Interviewer: We have a nanobody and its target, peptidyl-tRNA hydrolase, both numbered sequentially along the chain.

The target is: MEREIVQYHIVNSDLIKAYNVPSSKMSVQIGHGCTIIAVEYGHTNLFKEWYGERGNKQKKIVLRGKEKELNKLIELGAIPVYDNGINHVPPGSMTEVVFPPMPKEEAPKIIKRLQIYNG

The starting design is: QVQLVESGGGPVEAGGSLRLSCAASGRDVGYYNLAWFRQAPGKEREFLSVLKSNGGTPSIADSVKGRFTMSRDPAKITVYLQMNGLKPEDTAVYYCAARDLFKEGSLSAPSAYDDWGQGTQVTVSS

Structure prediction before any mutation:
Amino acid sequence: MEREIVQYHIVNSDLIKAYNVPSSKMSVQIGHGCTIIAVEYGHTNLFKEWYGERGNKQKKIVLRGKEKELNKLIELGAIPVYDNGINHVPPGSMTEVVFPPMPKEEAPKIIKRLQIYNG
Amino acid sequence: QVQLVESGGGPVEAGGSLRLSCAASGRDVGYYNLAWFRQAPGKEREFLSVLKSNGGTPSIADSVKGRFTMSRDPAKITVYLQMNGLKPEDTAVYYCAARDLFKEGSLSAPSAYDDWGQGTQVTVSS
């Protein structure tokens, strides 16, 4: 049975609420996270298995969490994504955290409590 | 899984310095936190330091803070333990260990680490 491998993104719901950040801007930040992971993990076996043939797999799940929860996820291996002067938020704001692709069954328990980001 | 090979141990005089290396290999090594432990004869393994794969400042045990520093070669998957001001009580086998990046819980518990090197002996003479 083929295992499910997922790239988790957790957007900063505190930031979204405080600055009314539109989903279009958060989509750009998620894209930034994807690039970071591709550069840093693209050579790994897990990334290649997740990526599939010419990128035809690439399952992602985008959740939302409060900044305190994002900080806990960084302690568990997530990489923070910062904004560098986009008009909606202060420079240096943490817009999301992103995990490298992982088997779904290995995801930290905190991820299972987070809700889907609906925009 | 990762393979870990420690080197750089040996005899050293009290007050001296030694730099240990741990070569971590495997295509997925970026998915692991790497740590240093030591075990003196008749004692349990003692946590020294851990470096998270996503970067940041290494955690260092209070017992060696100010004397030991953990670092990583950015071009290679090699971690180092710089040991200064060595004392006879630092005599031990020093181990490199790897822990799954996604595991929850204490980073200082030996039971949380799945892969271990064979160790390198450090002997500090009076």

How does it sit?

Designer: All structures and outcomes here are computed predictions, not measurements. In CDR1, R27 and D28 meet target N45, and D28 hydrogen-bonds to the backbone of target N45 and L46. Binder Y31 nestles among target Y41, T44, L46, P100 and P101, bonding to the P101 backbone.

In CDR2, K52 forms a salt bridge with target E75, and N54 bonds to the backbone of target I74 and A78. In CDR3, L101 touches target G77, F102 lies against target F99, P100 and M102, and D100 sits near the like charge of target E106.

Interviewer: The first round swaps G30L in CDR1. What happens?

Designer: It gives a predicted gain and becomes the baseline, the design that later swaps build on. Glycine offered only a backbone hydrogen bond to target Y41. Leucine loses that but rests against target Y41 and H43, so covering those rings seems worth more.

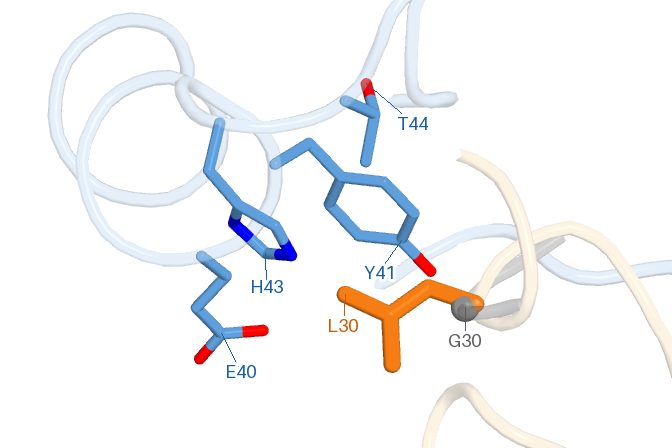
G30L near target Y41 and H43, with the old side chain gray, the new one orange and target residues blue. These views use one predicted model apiece and draw its polar contacts as dashes; the discussion ignores those that don't recur across predictions.

Interviewer: Next come S53I in CDR2, and L101E and F102M in CDR3.

Designer: Together they bring a large predicted loss, and no reliable pose emerges. Binder S53 only grazed target Y41, while L101 met target G77 and F102 covered a nonpolar patch. Putting a charge beside that patch could be costly, but the three swaps can't be separated.

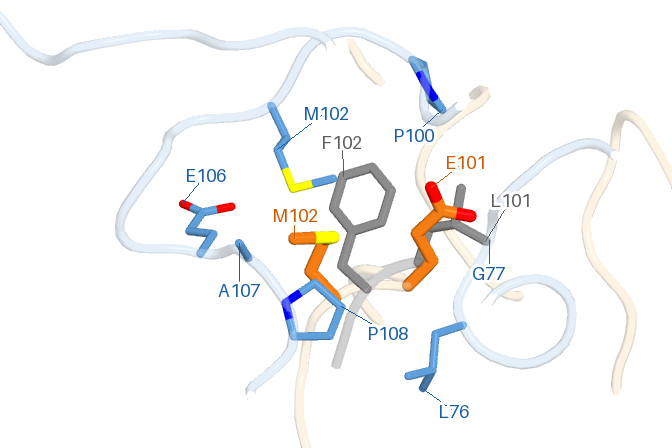
F102M and L101E, laid onto the baseline's pose, near target G77, P100 and M102.

Interviewer: What about L30W with L101T?

Designer: That is expected to be a much weaker binder, again with no trustworthy placement. Tryptophan may be too bulky beside target Y41 and H43, or threonine too short to replace leucine at target G77. Either could be responsible, and neither is kept.

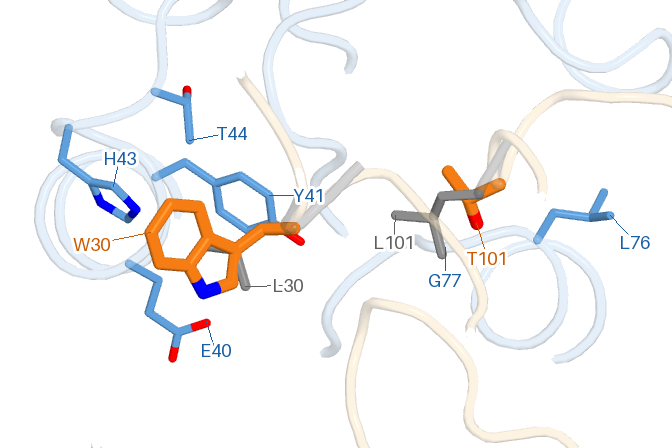
L30W and L101T, laid onto the baseline's pose, near target Y41, H43 and G77.

Interviewer: And F102T alone?

Designer: It is predicted to be harmful, so phenylalanine stays. The ring reached target F99, P100, M102 and P108, whereas threonine touches only target M102 and E106. Binder L101 picks up target F99, but binder E104 loses target P108. The smaller side chain probably leaves too much nonpolar surface uncovered.

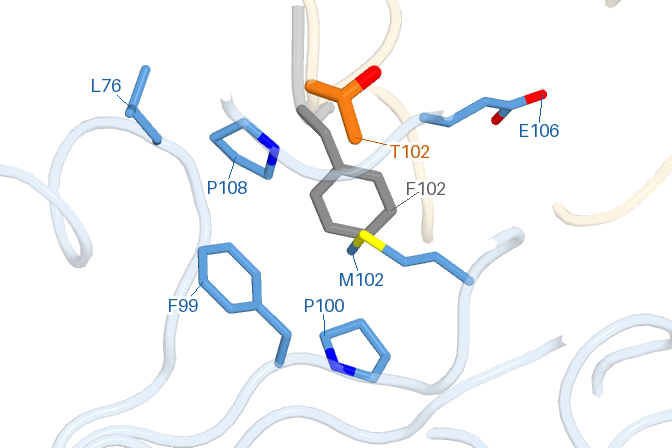
F102T with target F99, P100, M102, E106 and P108.

Interviewer: The next round pairs L30P with L101M.

Designer: Predicted binding is improved, and both enter the baseline. Binder P30 keeps the contacts with target Y41 and H43, adds T44 and restores the backbone bond to Y41. Its ring may also steady the loop. Flexible M101 reaches target P100 as well as G77, while binder F102 lets go of target F99 and P100. The credit belongs to the pair.

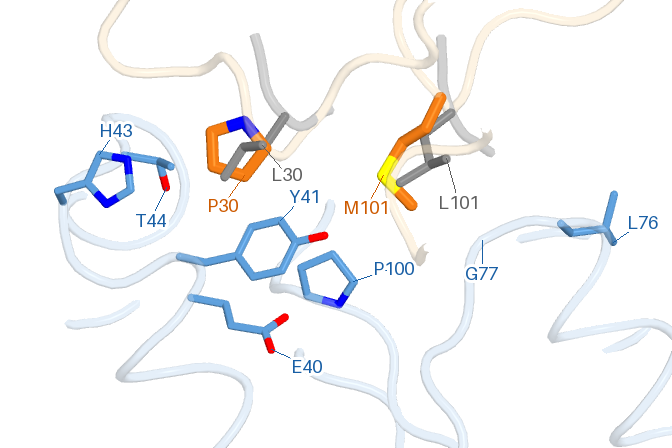
L30P and L101M near target Y41, H43, T44, G77 and P100.

Interviewer: What does F102T do on this baseline?

Designer: Here it is predicted to be neutral, and it isn't adopted. Phenylalanine was down to touching target M102, and threonine reaches both that and target P108. Binder P30 loses its bond to target Y41 and its contact with H43, while binder D28 gains target L46. With the ring doing less, there is apparently less to lose.

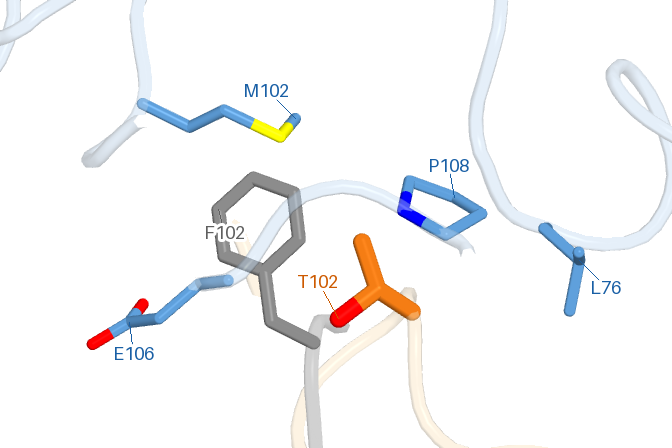
F102T beside target M102 and P108.

Interviewer: Back in CDR1, how does Y31F fare?

Designer: The predicted loss is large, and tyrosine stays. Phenylalanine still fits against target Y41, T44, L46 and P100, but lacks the hydroxyl that bonds to the target's P101 backbone. That hydroxyl is the only chemical difference, which suggests its bond anchors the loop.

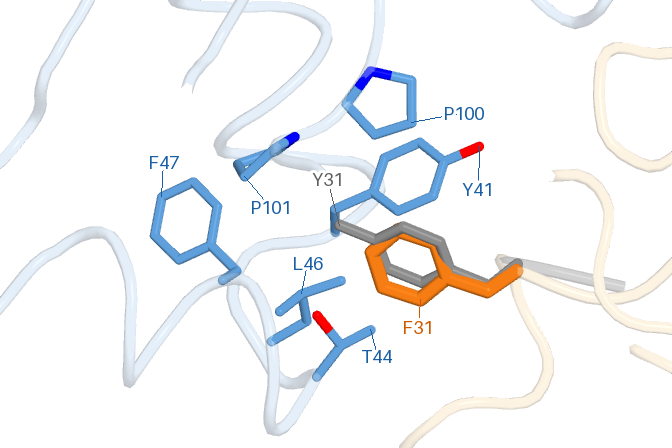
Y31F among target Y41, T44, L46, P100 and P101.

Interviewer: And K52R in CDR2?

Designer: Predicted binding is essentially unchanged, so the baseline keeps lysine. By now lysine bonds to the backbone of target E75. Arginine does the same and also leans against that residue, to no evident benefit. Either long, positive side chain seems to serve.

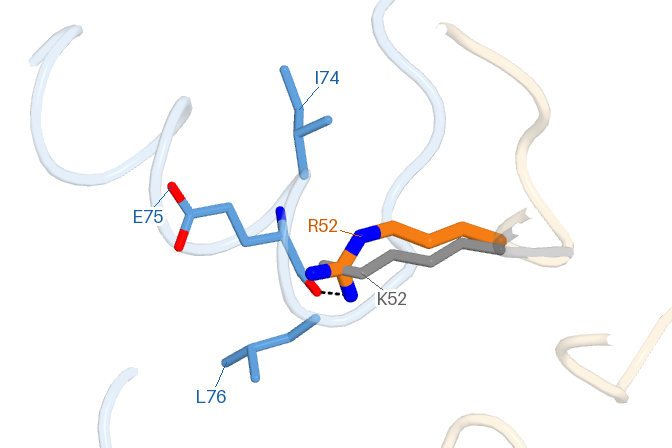
K52R beside target I74, E75 and L76.

Interviewer: Now take D28E, Y31I and S53E together.

Designer: They are predicted to be strongly deleterious, and the pose is uncertain. Binder D28 bonded to both the side chain and backbone of target N45, which a longer glutamate may overshoot. Isoleucine can't supply Y31's bond to target P101, and position 53 acquires a charge near target Y41. Losing the tyrosine hydroxyl might be enough by itself.

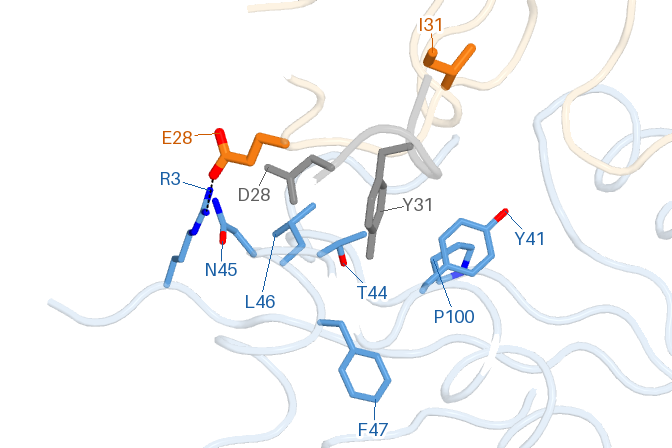
Y31I and D28E near target Y41, N45, L46 and P100.

Interviewer: What if the only swap is D28A?

Designer: That too is expected to be a far weaker binder, with no dependable pose, so aspartate stays. Alanine has no carboxylate to accept hydrogen bonds from target N45. Since nothing else changes, those bonds look like another anchor for CDR1.

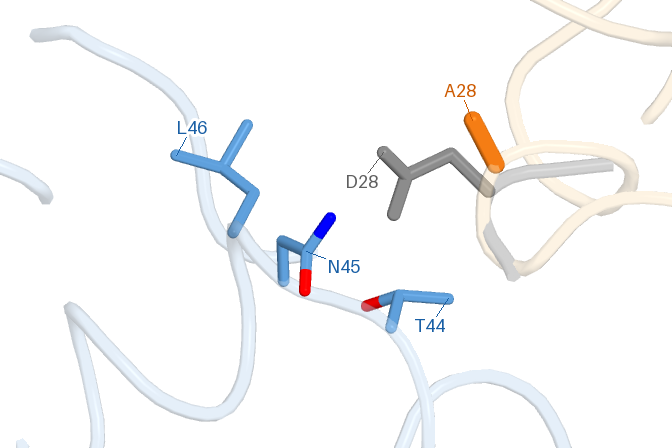
D28A, laid onto the baseline's pose, beside target T44, N45 and L46.

Interviewer: How about R27Y with M101F?

Designer: Predicted binding is sharply reduced, and the nanobody has no clear placement. Binder R27 bonded to target N45, though it sat near the like charge of target K48. Binder M101 lay against target G77 and P100. Stiff rings may fit these spots less well than flexible chains, but I can't say which swap matters.

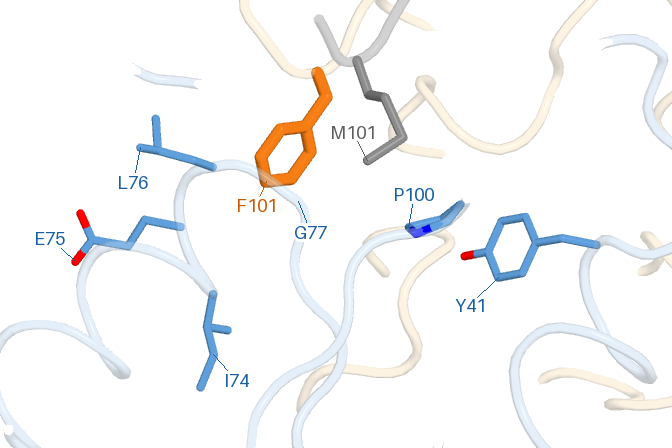
M101F near target Y41, G77 and P100.

Interviewer: Then R27K, D28M and Y31N, all in CDR1?

Designer: The set is predicted to be very harmful, with no credible pose, and is dropped. Methionine can't reproduce aspartate's bonds to target N45, and asparagine is probably too short to reach target P101 as tyrosine did. With both apparent anchors altered, we learn little about lysine at 27.

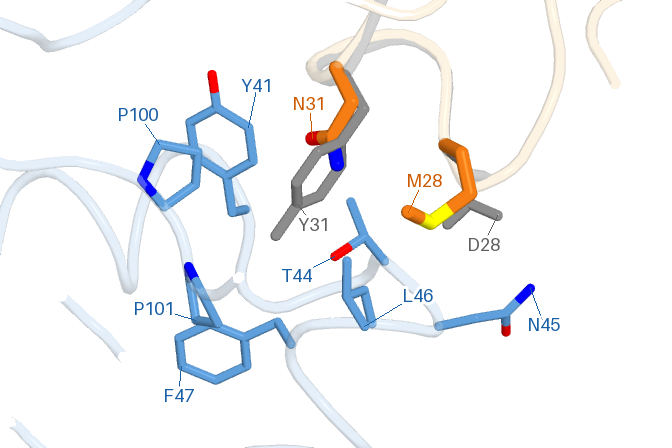
Y31N and D28M, laid onto the baseline's pose, near target N45, L46 and P101.

Interviewer: What does S53N do?

Designer: It is predicted to be beneficial and joins the baseline. Serine hardly reached target Y41, but asparagine's longer amide bonds to both Y41 and the target's G77 backbone, a bridge that plausibly explains the gain. Binder M101 also picks up target F99, and binder F102 picks up target L46.

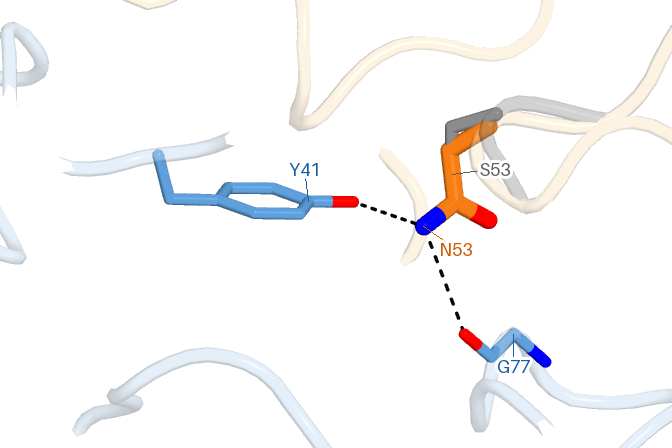
S53N with target Y41 and G77.

Interviewer: With N53 in place, what comes of F102T?

Designer: A large predicted loss, so it is set aside. The ring now spans target L46, M102, P103 and E106, while threonine manages only target P108. Binder D28 also trades its bond to target N45 for one to the L46 backbone, and binder M101 loses target F99. The cost seems to depend on how much the ring was doing and what replaces those contacts.

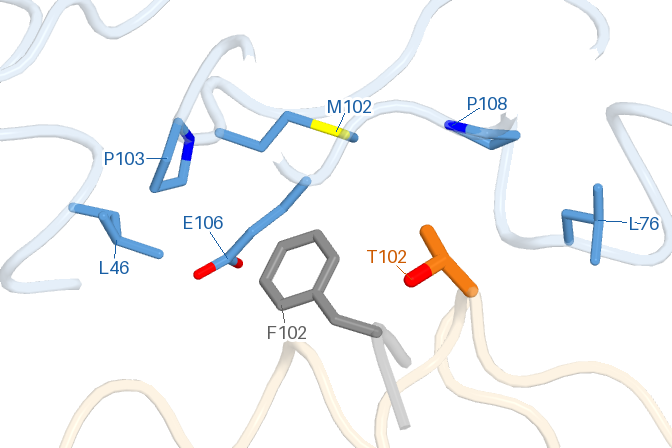
F102T among target L46, M102, P103, E106 and P108.

Interviewer: And N53T, D100Y and F102T in one round?

Designer: That combination is predicted to be helpful, and all three are kept. Binder D100 had no lasting contact, whereas Y100 lies against target E106 and hydrogen-bonds to it. Binder T102 now touches target F99, M102 and P108 and bonds to the E106 backbone. Binder T53 gives up asparagine's bonds and only brushes target Y41 and G77, while binder M101 gains Y41.

Replacing an acid near target E106 with a hydrogen-bonding ring may help threonine settle in, but no swap can be credited alone.

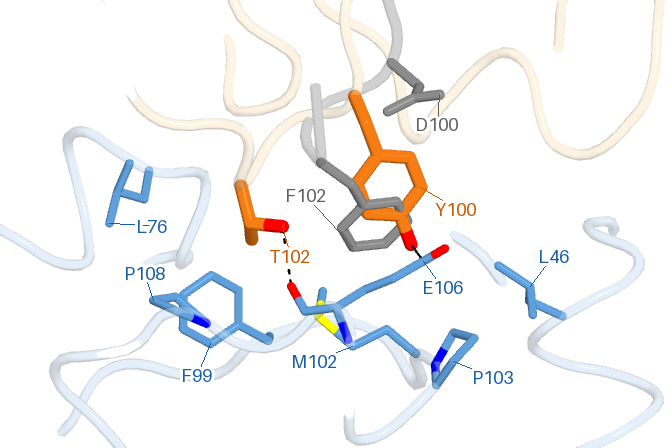
F102T and D100Y near target F99, M102, E106 and P108.

Interviewer: Which design comes out best overall?

Designer: That one, carrying G30P, S53T, D100Y, L101M and F102T relative to the start. It is expected to be a much stronger binder than the starting design, and its interface is modelled with confidence.

Its sequence is: QVQLVESGGGPVEAGGSLRLSCAASGRDVPYYNLAWFRQAPGKEREFLSVLKTNGGTPSIADSVKGRFTMSRDPAKITVYLQMNGLKPEDTAVYYCAARYMTKEGSLSAPSAYDDWGQGTQVTVSS

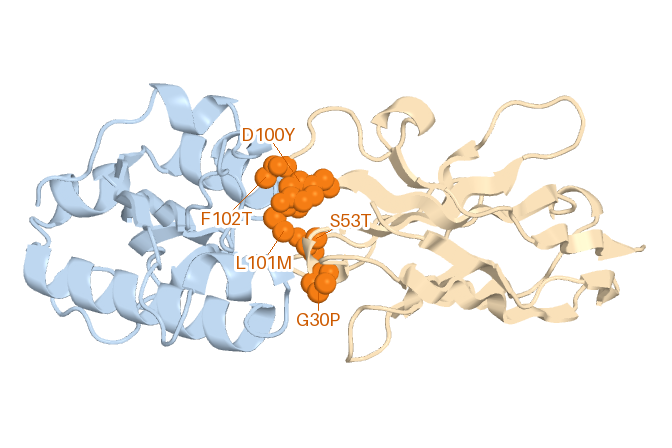
The whole final complex, with the target pale blue, the binder pale orange and side chains that differ from the start as orange spheres.

Interviewer: So what does this target want from a binder?

Designer: The predictions favor two CDR1 anchors: aspartate at 28, bonding around target N45 and L46, and tyrosine at 31, with its hydroxyl reaching the target's P101 backbone. At 30 they favor a modest nonpolar side chain, leucine or proline, against target Y41.

In CDR2, lysine or arginine at 52 suits target E75. Binder N54 bonds to the target backbone in both the starting and best designs, though it is never varied. Asparagine helps at 53, but the best design does without it.

In CDR3, they favor flexible, nonpolar methionine at 101, over target G77 and P100. Position 102 needs to cover the patch around target M102, using phenylalanine, or threonine in the company of binder Y100 and T53.

They argue against removing the carboxylate at 28 or the hydroxyl at 31, and against shrinking 102 alone where its ring is well engaged. Tryptophan at 30, phenylalanine, threonine or glutamate at 101, and isoleucine or glutamate at 53 appear only in combinations with large predicted losses, so those warnings are less certain.